# Mutating a minibinder against a ribosomal protein acetyltransferase

The binder covered a patch of the target made of β-strands, a neighbouring helix and several loops. Tryptophans, isoleucines and a histidine lay on this surface among charged glutamates and arginines. The target was [ribosomal protein bS18]-alanine N-acetyltransferase from a Syntrophaceae bacterium, or possibly one domain of it.

Target sequence: MIMDDIDEIVSIENSSFPSPWSRDIFMRELQIPVSRSLVAKKHKNRNKEIAGYVIYWIIAEEVQVHKVAVKKEVRNSGVATELIGEMLRLSLQEGARVCTLEVGHSNEIAKKLYEKFGFVITEVRKGYYQESGDDALIMCVDLKS

Starting 70-residue minibinder: NDLREYIRQIFRIAERLARRLAKRGKTLRVRKEYDDDGNLRQFSIEADDFVLIIEVDDDGDDFELRAYPA

A model of the two together, with the target as the first chain:
């Protein structure tokens, strides 16, 4: 993710989440030393368009995923799989050993995707999301083979 | 409202990181400071090989994050 990406990312964010990150939050993530971000681009007509993004932190050999989004029109086309796979690959190269994320208990599609990468549930936080009242699943995967 | 929610998210993630590292047997000091309303204002993890500090400003409108790998 670079500065030129942010307007497209904000557009996807606004259409994907009930409490979207603002432009200022994405700009702040570019300045956080432990933050990493990946953007998936796809050709549309004569231009490349952003299809999805992932934002994560690497601290003490641990990856913490902050945000994953895929443009609604290209969901189920492998974009999230590519983003997560590349995040894990790059993080392993940086010396990370574990990746941790949160997912809503009711989000079966995301849960199944993470299970394909070997993520397992390690904790359940009841009523974690204030707006929906949904529980949070904490999922982890070891990056060492 | 989004910045305050984002600050809560990064504190939540930092607290989870501290619990995970402690369960792995890492020696660390965790410090938490709260404002008068009971909101977390500062969180720090100090270990032999890194320091993480998250501080919210006096107005609650901004934050700083510092990380020092060993």
């Amino acid at each position: 993710m670079i500065m030129d990406d942010i307007d497209e990312i904000v557009s996807i964010e606004n259409s994907s989440f009930p409490s979207p990150w603002s432009r200022d939050i994405f700009m702040r993530e570019l300045q956080i030393p432990v933050s990493r971000s990946l953007v998936a681009k796809k050709h549309k007509n004569r231009n490349k368009e952003i299809a999805g993004y992932v934002i994560y932190w690497i601290i003490a050999e641990e990856v913490q995923v902050h945000k994953v989004a895929v443009k609604k029109e290209v969901r189920n086309s492998g974009v999230a799989t590519e983003l997560i796979g590349e995040m894990l690959r790059l993080s392993l190269q940086e010396g990370a050993r574990v990746c941790t994320l949160e997912v809503g208990h009711s989000n079966e599609i995301a849960k199944k995707l993470y299970e394909k990468f070997g993520f397992v549930i390690t904790e359940v936080r009841k009523g974690y999301y204030q707006e929906s009242g949904d529980d949070a699943l904490i999922m982890c995967v070891d990056l060492k083979s | 409202n989004d910045l305050r929610e984002y600050i809560r998210q990064i504190f939540r993630i930092a607290e989870r990181l501290a619990r995970r590292l402690a369960k792995r047997g890492k020696t660390l000091r965790v410090r938490k400071e709260y404002d008068d309303d009971g909101n977390l204002r500062q969180f720090s993890i100090e270990a032999d090989d890194f320091v993480l500090i998250i501080e919210v400003d006096d107005d609650g409108d901004d934050f700083e994050l510092r990380a020092y790998p060993a």

The structures were computational predictions, and the outcomes were calculated from their interfaces, not measured.

At the start, the binder's first helix made most of the contacts. Its Tyr6, Ile10 and Ile13 lay against the target around Trp21, Trp57 and His66, while its Arg12, Arg16, Arg19, Arg20 and Arg24 paired with target glutamates. The binder's third and fourth strands covered target residues including Arg28, Ile32 and Ile59. Each trial mutated the best design so far, called the template, and was compared with it.

## Trial 1: Ala67→Val

Ala67→Val ranked higher than the starting design and became the template. On the binder's fourth strand, alanine had only grazed target Val34, whereas valine packed against it. Its extra methyl groups probably filled space beside this nonpolar loop residue.

The first helix also changed its contacts. Binder Gln9 gained a hydrogen bond to target Trp21 and Ile13 met Trp57, while binder Asp2 and Tyr6 lost some of their interactions. The benefit may therefore not have been entirely local.

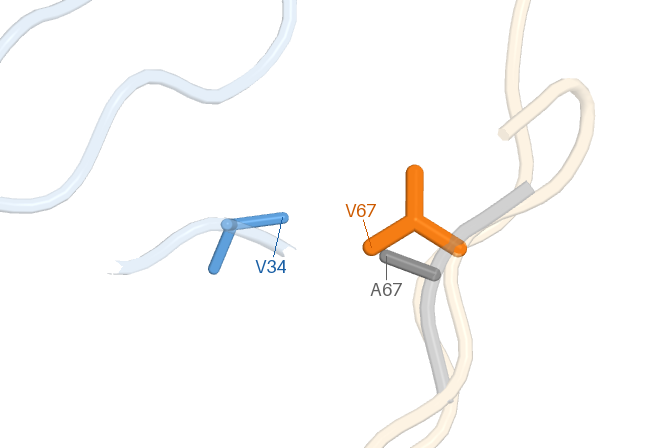
Ala67→Val is shown beside target Val34, with the old side chain gray, the new one orange and the target residue blue. Dashes in these pictures mark polar contacts in a single prediction; some don't hold up in repeat predictions, and the text doesn't count them.

## Trial 2: Leu3→Phe + Ile10→Val

With Leu3→Phe + Ile10→Val, the design ranked about level with the template, which was kept. Both positions lay in the first helix. Phenylalanine preserved leucine's contact with target Ile25 and also reached Arg28, while valine still rested on target Trp57 as isoleucine had. Binder Tyr6 regained its packing against target Glu29. The mutations may each have been neutral, or their effects may have cancelled.

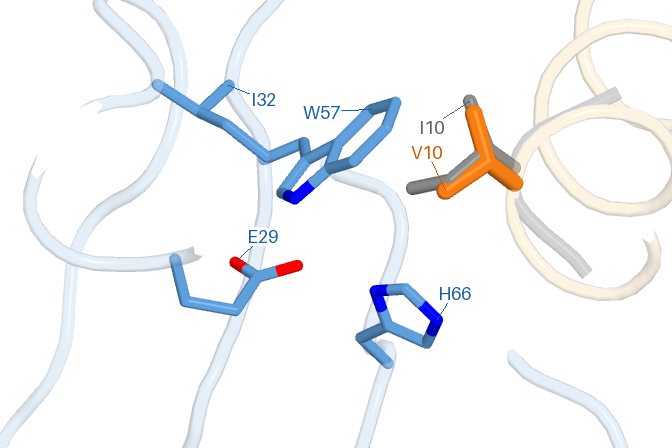
Ile10→Val is shown among target Glu29, Ile32, Trp57 and His66.

## Trial 3: Leu21→Ile + Phe63→Tyr

Leu21→Ile + Phe63→Tyr was predicted to bind worse and was discarded. Late in the first helix, position 21 traded contact with target Glu62 for Ala60. On the fourth strand, Tyr63 still lay against target Arg28, but lacked the backbone hydrogen bond to it and the Ile32 contact that phenylalanine had made. The links from binder Gln9 to target Trp21 and from Ile13 to Trp57 also disappeared. These losses plausibly outweighed gains at binder Asp2 and Arg20, though the trial could not assign blame to either mutation.

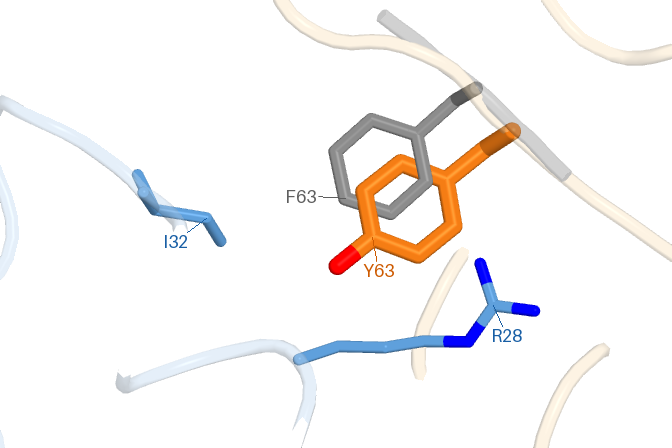
Phe63→Tyr appears with target Arg28 and Ile32.

## Trial 4: Ile10→Lys

Ile10→Lys ranked higher, so Lys10 joined Val67 in the template. Isoleucine had touched only target Trp57. Lysine kept that contact, packed against and hydrogen-bonded to target His66, and formed a salt bridge with target Glu29.

Lysine has a flexible hydrocarbon stem and a charged tip, so it can lie along an aromatic ring while reaching polar partners. Its shape, its charge or both could have helped here. The improvement came despite losses elsewhere, including the contact between binder Leu52 and target Ile59.

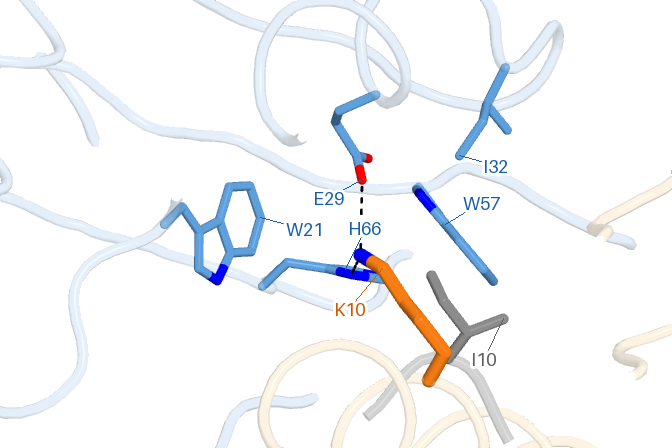
Ile10→Lys is drawn with target Trp21, Glu29, Ile32, Trp57 and His66.

## Trial 5: Lys10→Tyr

Lys10→Tyr ranked far lower, and lysine stayed. Tyrosine hydrogen-bonded to target Glu29 and Trp57 and packed against both, as well as Ile32 and His66. The salt bridge was gone, but the contacts alone did not explain so large a drop. One possibility is that a rigid, bulky ring fitted poorly between the binder's helix and the target. A side chain can touch more neighbours and still make a poorer interface.

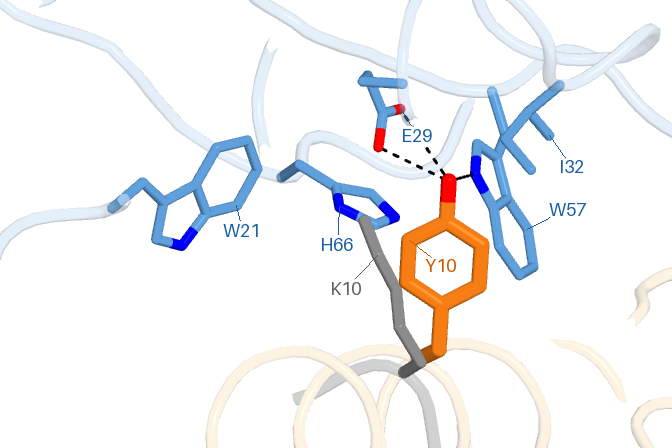
Lys10→Tyr is shown amid target Trp21, Glu29, Ile32, Trp57 and His66.

## Trial 6: Arg20→Tyr

The Arg20→Tyr design was predicted to bind worse and was set aside. From the first helix, arginine had packed against target Glu62 and Val98 and formed a salt bridge with Glu62. Tyrosine reproduced the packing but had no charge to offer, and nearby binder Arg24 lost a hydrogen bond to the backbone of target Ala60. This acidic part of the target seemed to prefer a positive partner.

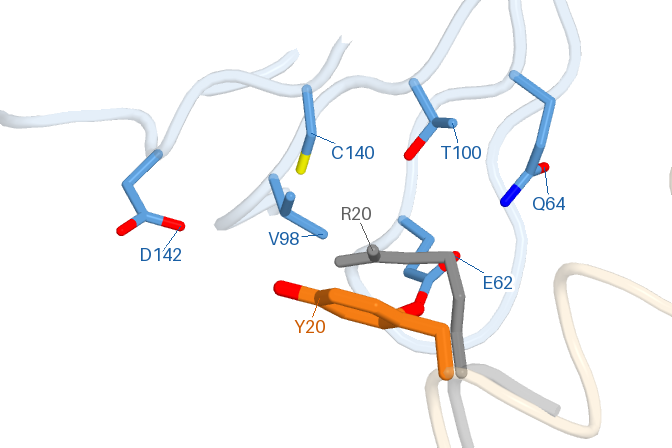
Arg20→Tyr appears near target Glu62, Gln64, Val98 and Thr100.

## Trial 7: Leu65→Gln

Leu65→Gln ranked lower, leaving the template unchanged. At this fourth-strand position, both side chains lay against target Ile32 and Trp57. With the same partners, the likely difference was chemical. Glutamine's amide pays a cost for leaving water, and it made no hydrogen bond to the target in return.

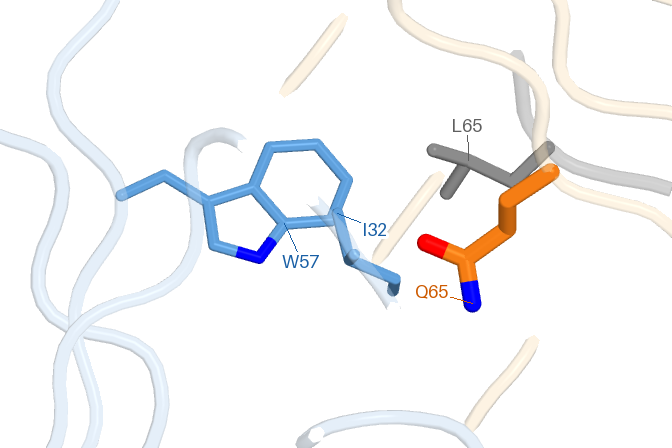
Leu65→Gln is drawn beside target Ile32 and Trp57.

## Trial 8: Ala70→Arg

Ala70→Arg made little difference to the ranking and was not carried forward. The binder's last residue had rested on target Pro33 as alanine, but as arginine it found no lasting partner. Meanwhile, binder Val67 picked up a contact with target Ile59. Either that compensated, or the contact at the chain end had mattered little.

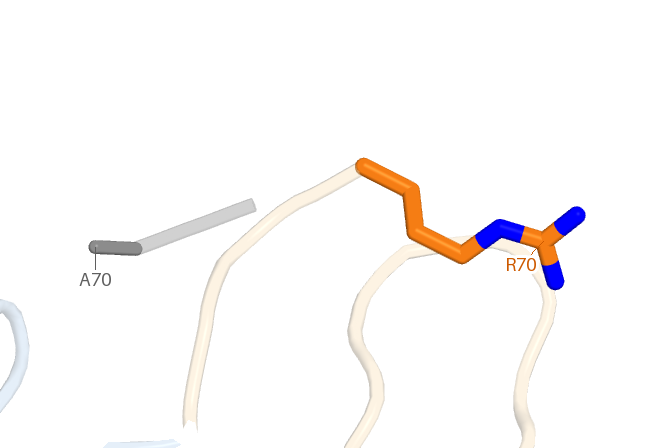
Ala70→Arg is shown with the old binder laid onto the new pose and no target residue near enough to draw.

## Trial 9: Lys10→Leu

Lys10→Leu ranked about the same as the template, which retained lysine. Leucine kept the packing against target Trp57 but gave up the Glu29 salt bridge and the His66 interactions. Its helix neighbours adjusted: binder Tyr6 met target His66, Ile13 met Trp57, and Gln9 switched its hydrogen bond from the His66 backbone to Trp21.

A charge at position 10 thus appeared dispensable. Lysine and leucine are both nonaromatic, unlike tyrosine, and unbranched at the β-carbon, unlike isoleucine and valine. That shared shape may explain the series better than the salt bridge does.

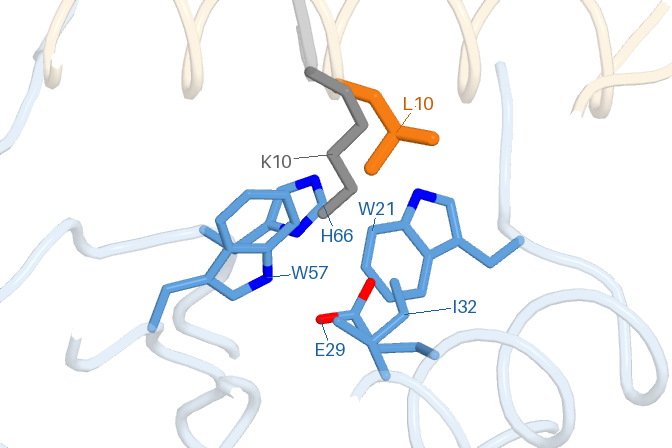
Lys10→Leu appears among target Trp21, Glu29, Ile32, Trp57 and His66.

## Trial 10: Leu65→Ile + Pro69→Leu

Together, Leu65→Ile + Pro69→Leu gave a design predicted to bind better, and both entered the template. Ile65 kept leucine's nonpolar contacts with target Ile32 and Trp57. Further along the fourth strand, Leu69 brushed target Val34, where proline had made no stable contact. Binder Val67 gained target Pro33 and binder Glu5 gained Ser19, although binder Arg24 lost its salt bridge to Glu61.

β-branched residues such as isoleucine suit strands, while proline tends to disrupt them. Either mutation might therefore have settled the strand against the target, and neither was tested alone.

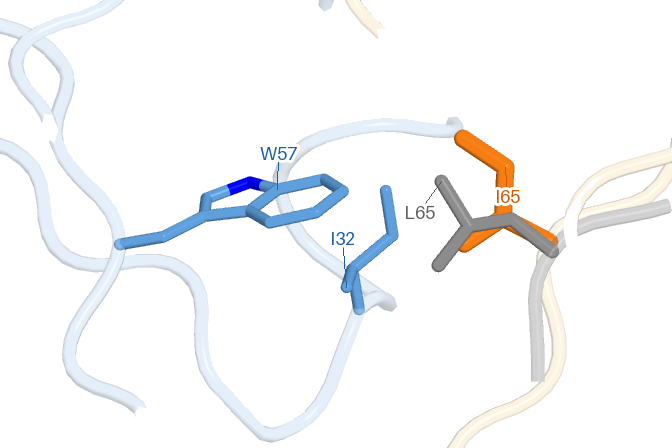
Leu65→Ile is shown next to target Ile32 and Trp57.

## Trial 11: Phe63→Tyr

Phe63→Tyr alone left the ranking essentially unchanged and was not adopted. Tyrosine kept both the packing and the backbone hydrogen bond with target Arg28, and added contact with Ile25. Elsewhere, binder Asp2 lost a hydrogen bond to target Ser22, and binder Arg16 stopped packing against Glu102. The added hydroxyl seemed tolerable, which cast suspicion on Leu21→Ile in trial 3, although the template had changed since then.

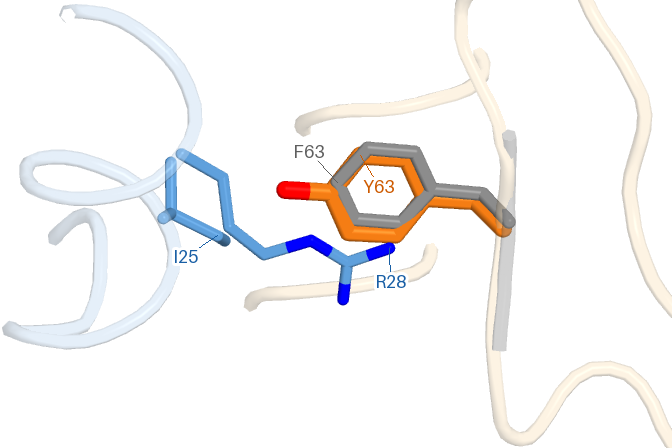
Phe63→Tyr is drawn with target Ile25 and Arg28.

## Trial 12: Glu5→Asp + Arg19→Glu

Glu5→Asp + Arg19→Glu ranked on a par with the template and was not kept. In the first helix, the shorter Asp5 hydrogen-bonded to target Ser19 instead of packing against it, and remained near the like-charged Glu131. Position 19 faced both target Glu123 and Arg125, so reversing its charge swapped which one attracted it and which repelled it. That plausibly amounted to an even trade. Contacts also shifted at binder Arg12, Arg16 and Arg20.

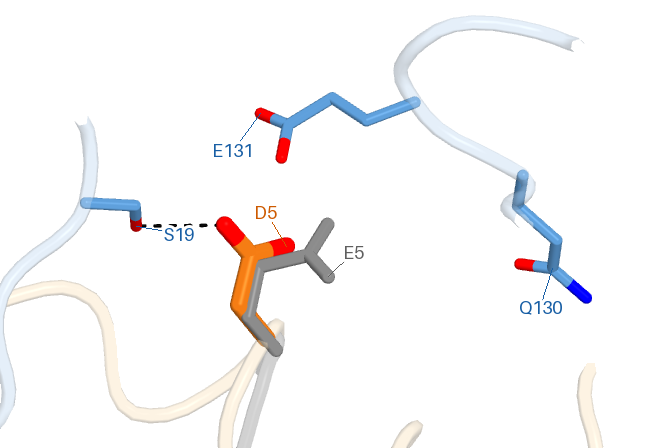
Glu5→Asp appears beside target Ser19, Gln130 and Glu131.

## Trial 13: Asp62→Glu + Phe63→Tyr

For Asp62→Glu + Phe63→Tyr, predicted binding was about the same, and the template stood. In the loop before the fourth strand, glutamate maintained aspartate's salt bridge with target Arg28. Tyrosine likewise maintained phenylalanine's packing and backbone hydrogen bond there, though binder Asp2 again lost a bond to target Ser22. Either pairing of an acid with an aromatic ring appeared to satisfy the arginine.

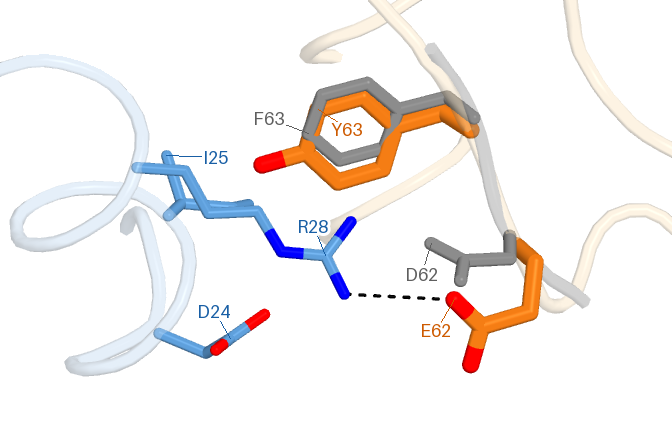
Asp62→Glu + Phe63→Tyr is shown with target Asp24, Ile25 and Arg28.

## Trial 14: Asp48→Glu + Phe63→Tyr

Asp48→Glu + Phe63→Tyr roughly matched the template and did not replace it. Binder loop position 48 had no persistent contact with the target as either acid. Tyr63 behaved as in trial 11, lying against target Ile25 and Arg28 with its backbone hydrogen bond intact. The extra Ile25 contact again brought no evident advantage.

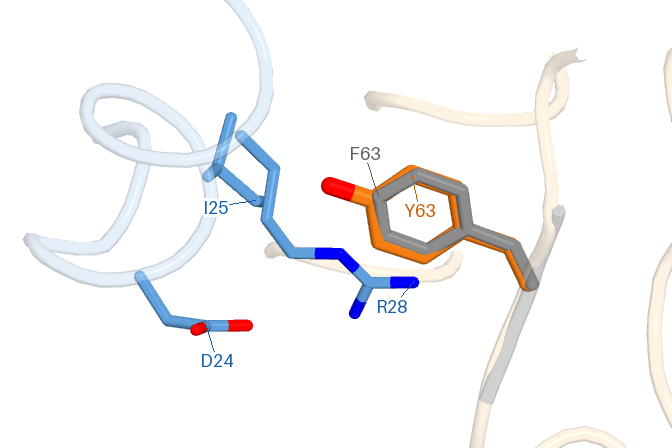
Phe63→Tyr appears alongside target Asp24, Ile25 and Arg28.

## Trial 15: Asn39→Arg + Arg41→Ser

The ranking held about steady with Asn39→Arg + Arg41→Ser, and neither was retained. These positions, in a binder loop and the second strand, did not engage the target before or after mutation, which probably explains the result. At the interface, binder Arg20 gained a hydrogen bond to target Thr100, while binder Arg16 lost its packing against Glu102.

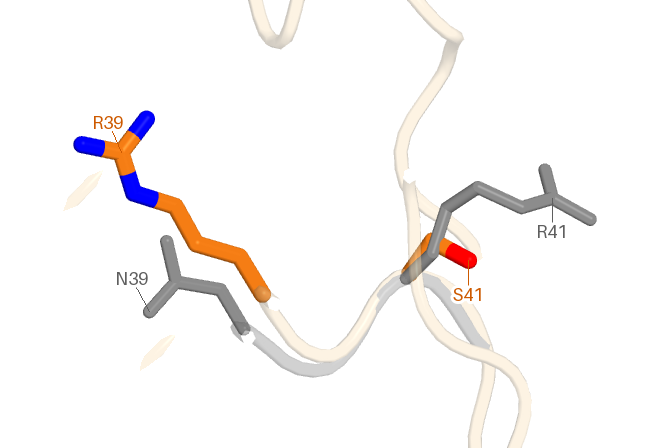
Asn39→Arg + Arg41→Ser is shown with no target residue close enough to include.

## Trial 16: Ser44→Glu

Ser44→Glu was predicted to bind about as well as the template, which stayed in place. Neither side chain at this second-strand position made a lasting contact with the target, and no other contacts changed. The added negative charge apparently lay too far from the interface to matter.

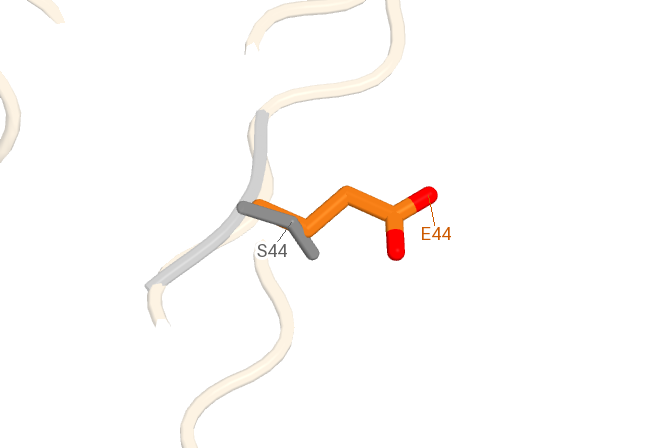
Ser44→Glu is drawn without target residues, as none lay close enough.

## Trial 17: Leu52→Ile + Phe63→Leu

Leu52→Ile + Phe63→Leu ranked lower and was dropped. On the third strand, position 52 moved from target Trp57 to Ile59. Leu63 kept the backbone hydrogen bond to target Arg28 but no longer packed against it. Binder Glu5 and Arg16 also lost contact with target Ser19 and Ile138, respectively, while binder Arg24 regained its salt bridge to Glu61.

An aromatic face can interact favorably with arginine in a way that leucine cannot. Losing the ring was thus a plausible cause, but its effect could not be separated from that of Leu52→Ile.

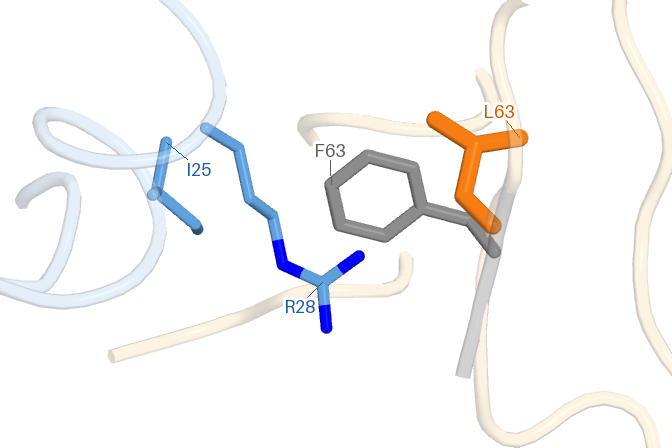
Phe63→Leu is shown beside target Ile25 and Arg28.

## The final design

The best design was the template from trial 10, carrying Ile10→Lys + Leu65→Ile + Ala67→Val + Pro69→Leu. It ranked far higher than the starting design, and its interface was predicted with confidence.

Final sequence: NDLREYIRQKFRIAERLARRLAKRGKTLRVRKEYDDDGNLRQFSIEADDFVLIIEVDDDGDDFEIRVYLA

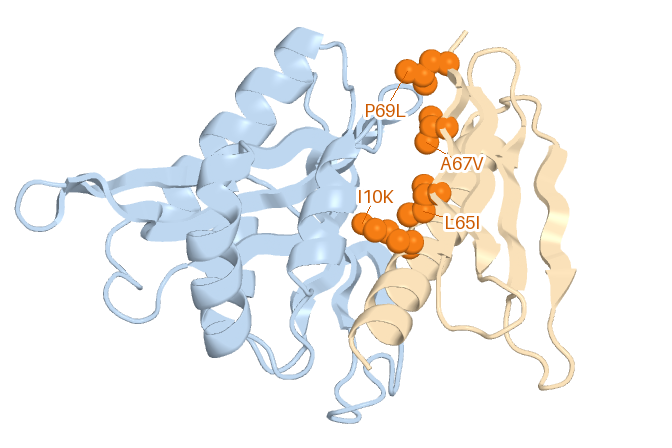
The whole final complex is shown with the target pale blue, the binder pale orange and the side chains that differ from the start as orange spheres.

## What this target wants from a binder

The predictions favored a helix lying across the target's aromatic patch and extending over its acidic residues. At binder position 10, beside target Trp57, lysine and leucine did about equally well, isoleucine did less well, and tyrosine was the clearest thing to avoid. Binder Tyr6, Gln9, Ile13 and Leu17 supplied further contacts but were never varied.

Along the same helix, binder Arg12 and Arg16 paired with target Glu102, and Arg20 and Arg24 with Glu62. Of these arginines only Arg20 was tested, and the predictions preferred it to neutral tyrosine. Position 19, facing mixed charges, appeared to accept either sign.

On the binder's fourth strand, the predictions favored nonpolar side chains against target Ile32, Pro33, Val34 and Trp57. That meant valine over alanine at 67 and a hydrophobic residue over glutamine at 65, with Ile65 and Leu69 helping as a pair. Target Arg28 was well served by aspartate or glutamate at binder position 62 and phenylalanine or tyrosine at 63. The combinations Leu21→Ile + Phe63→Tyr and Leu52→Ile + Phe63→Leu were disfavored, and mutations at binder positions 39, 41, 44 and 48, away from the target, offered no predicted gain.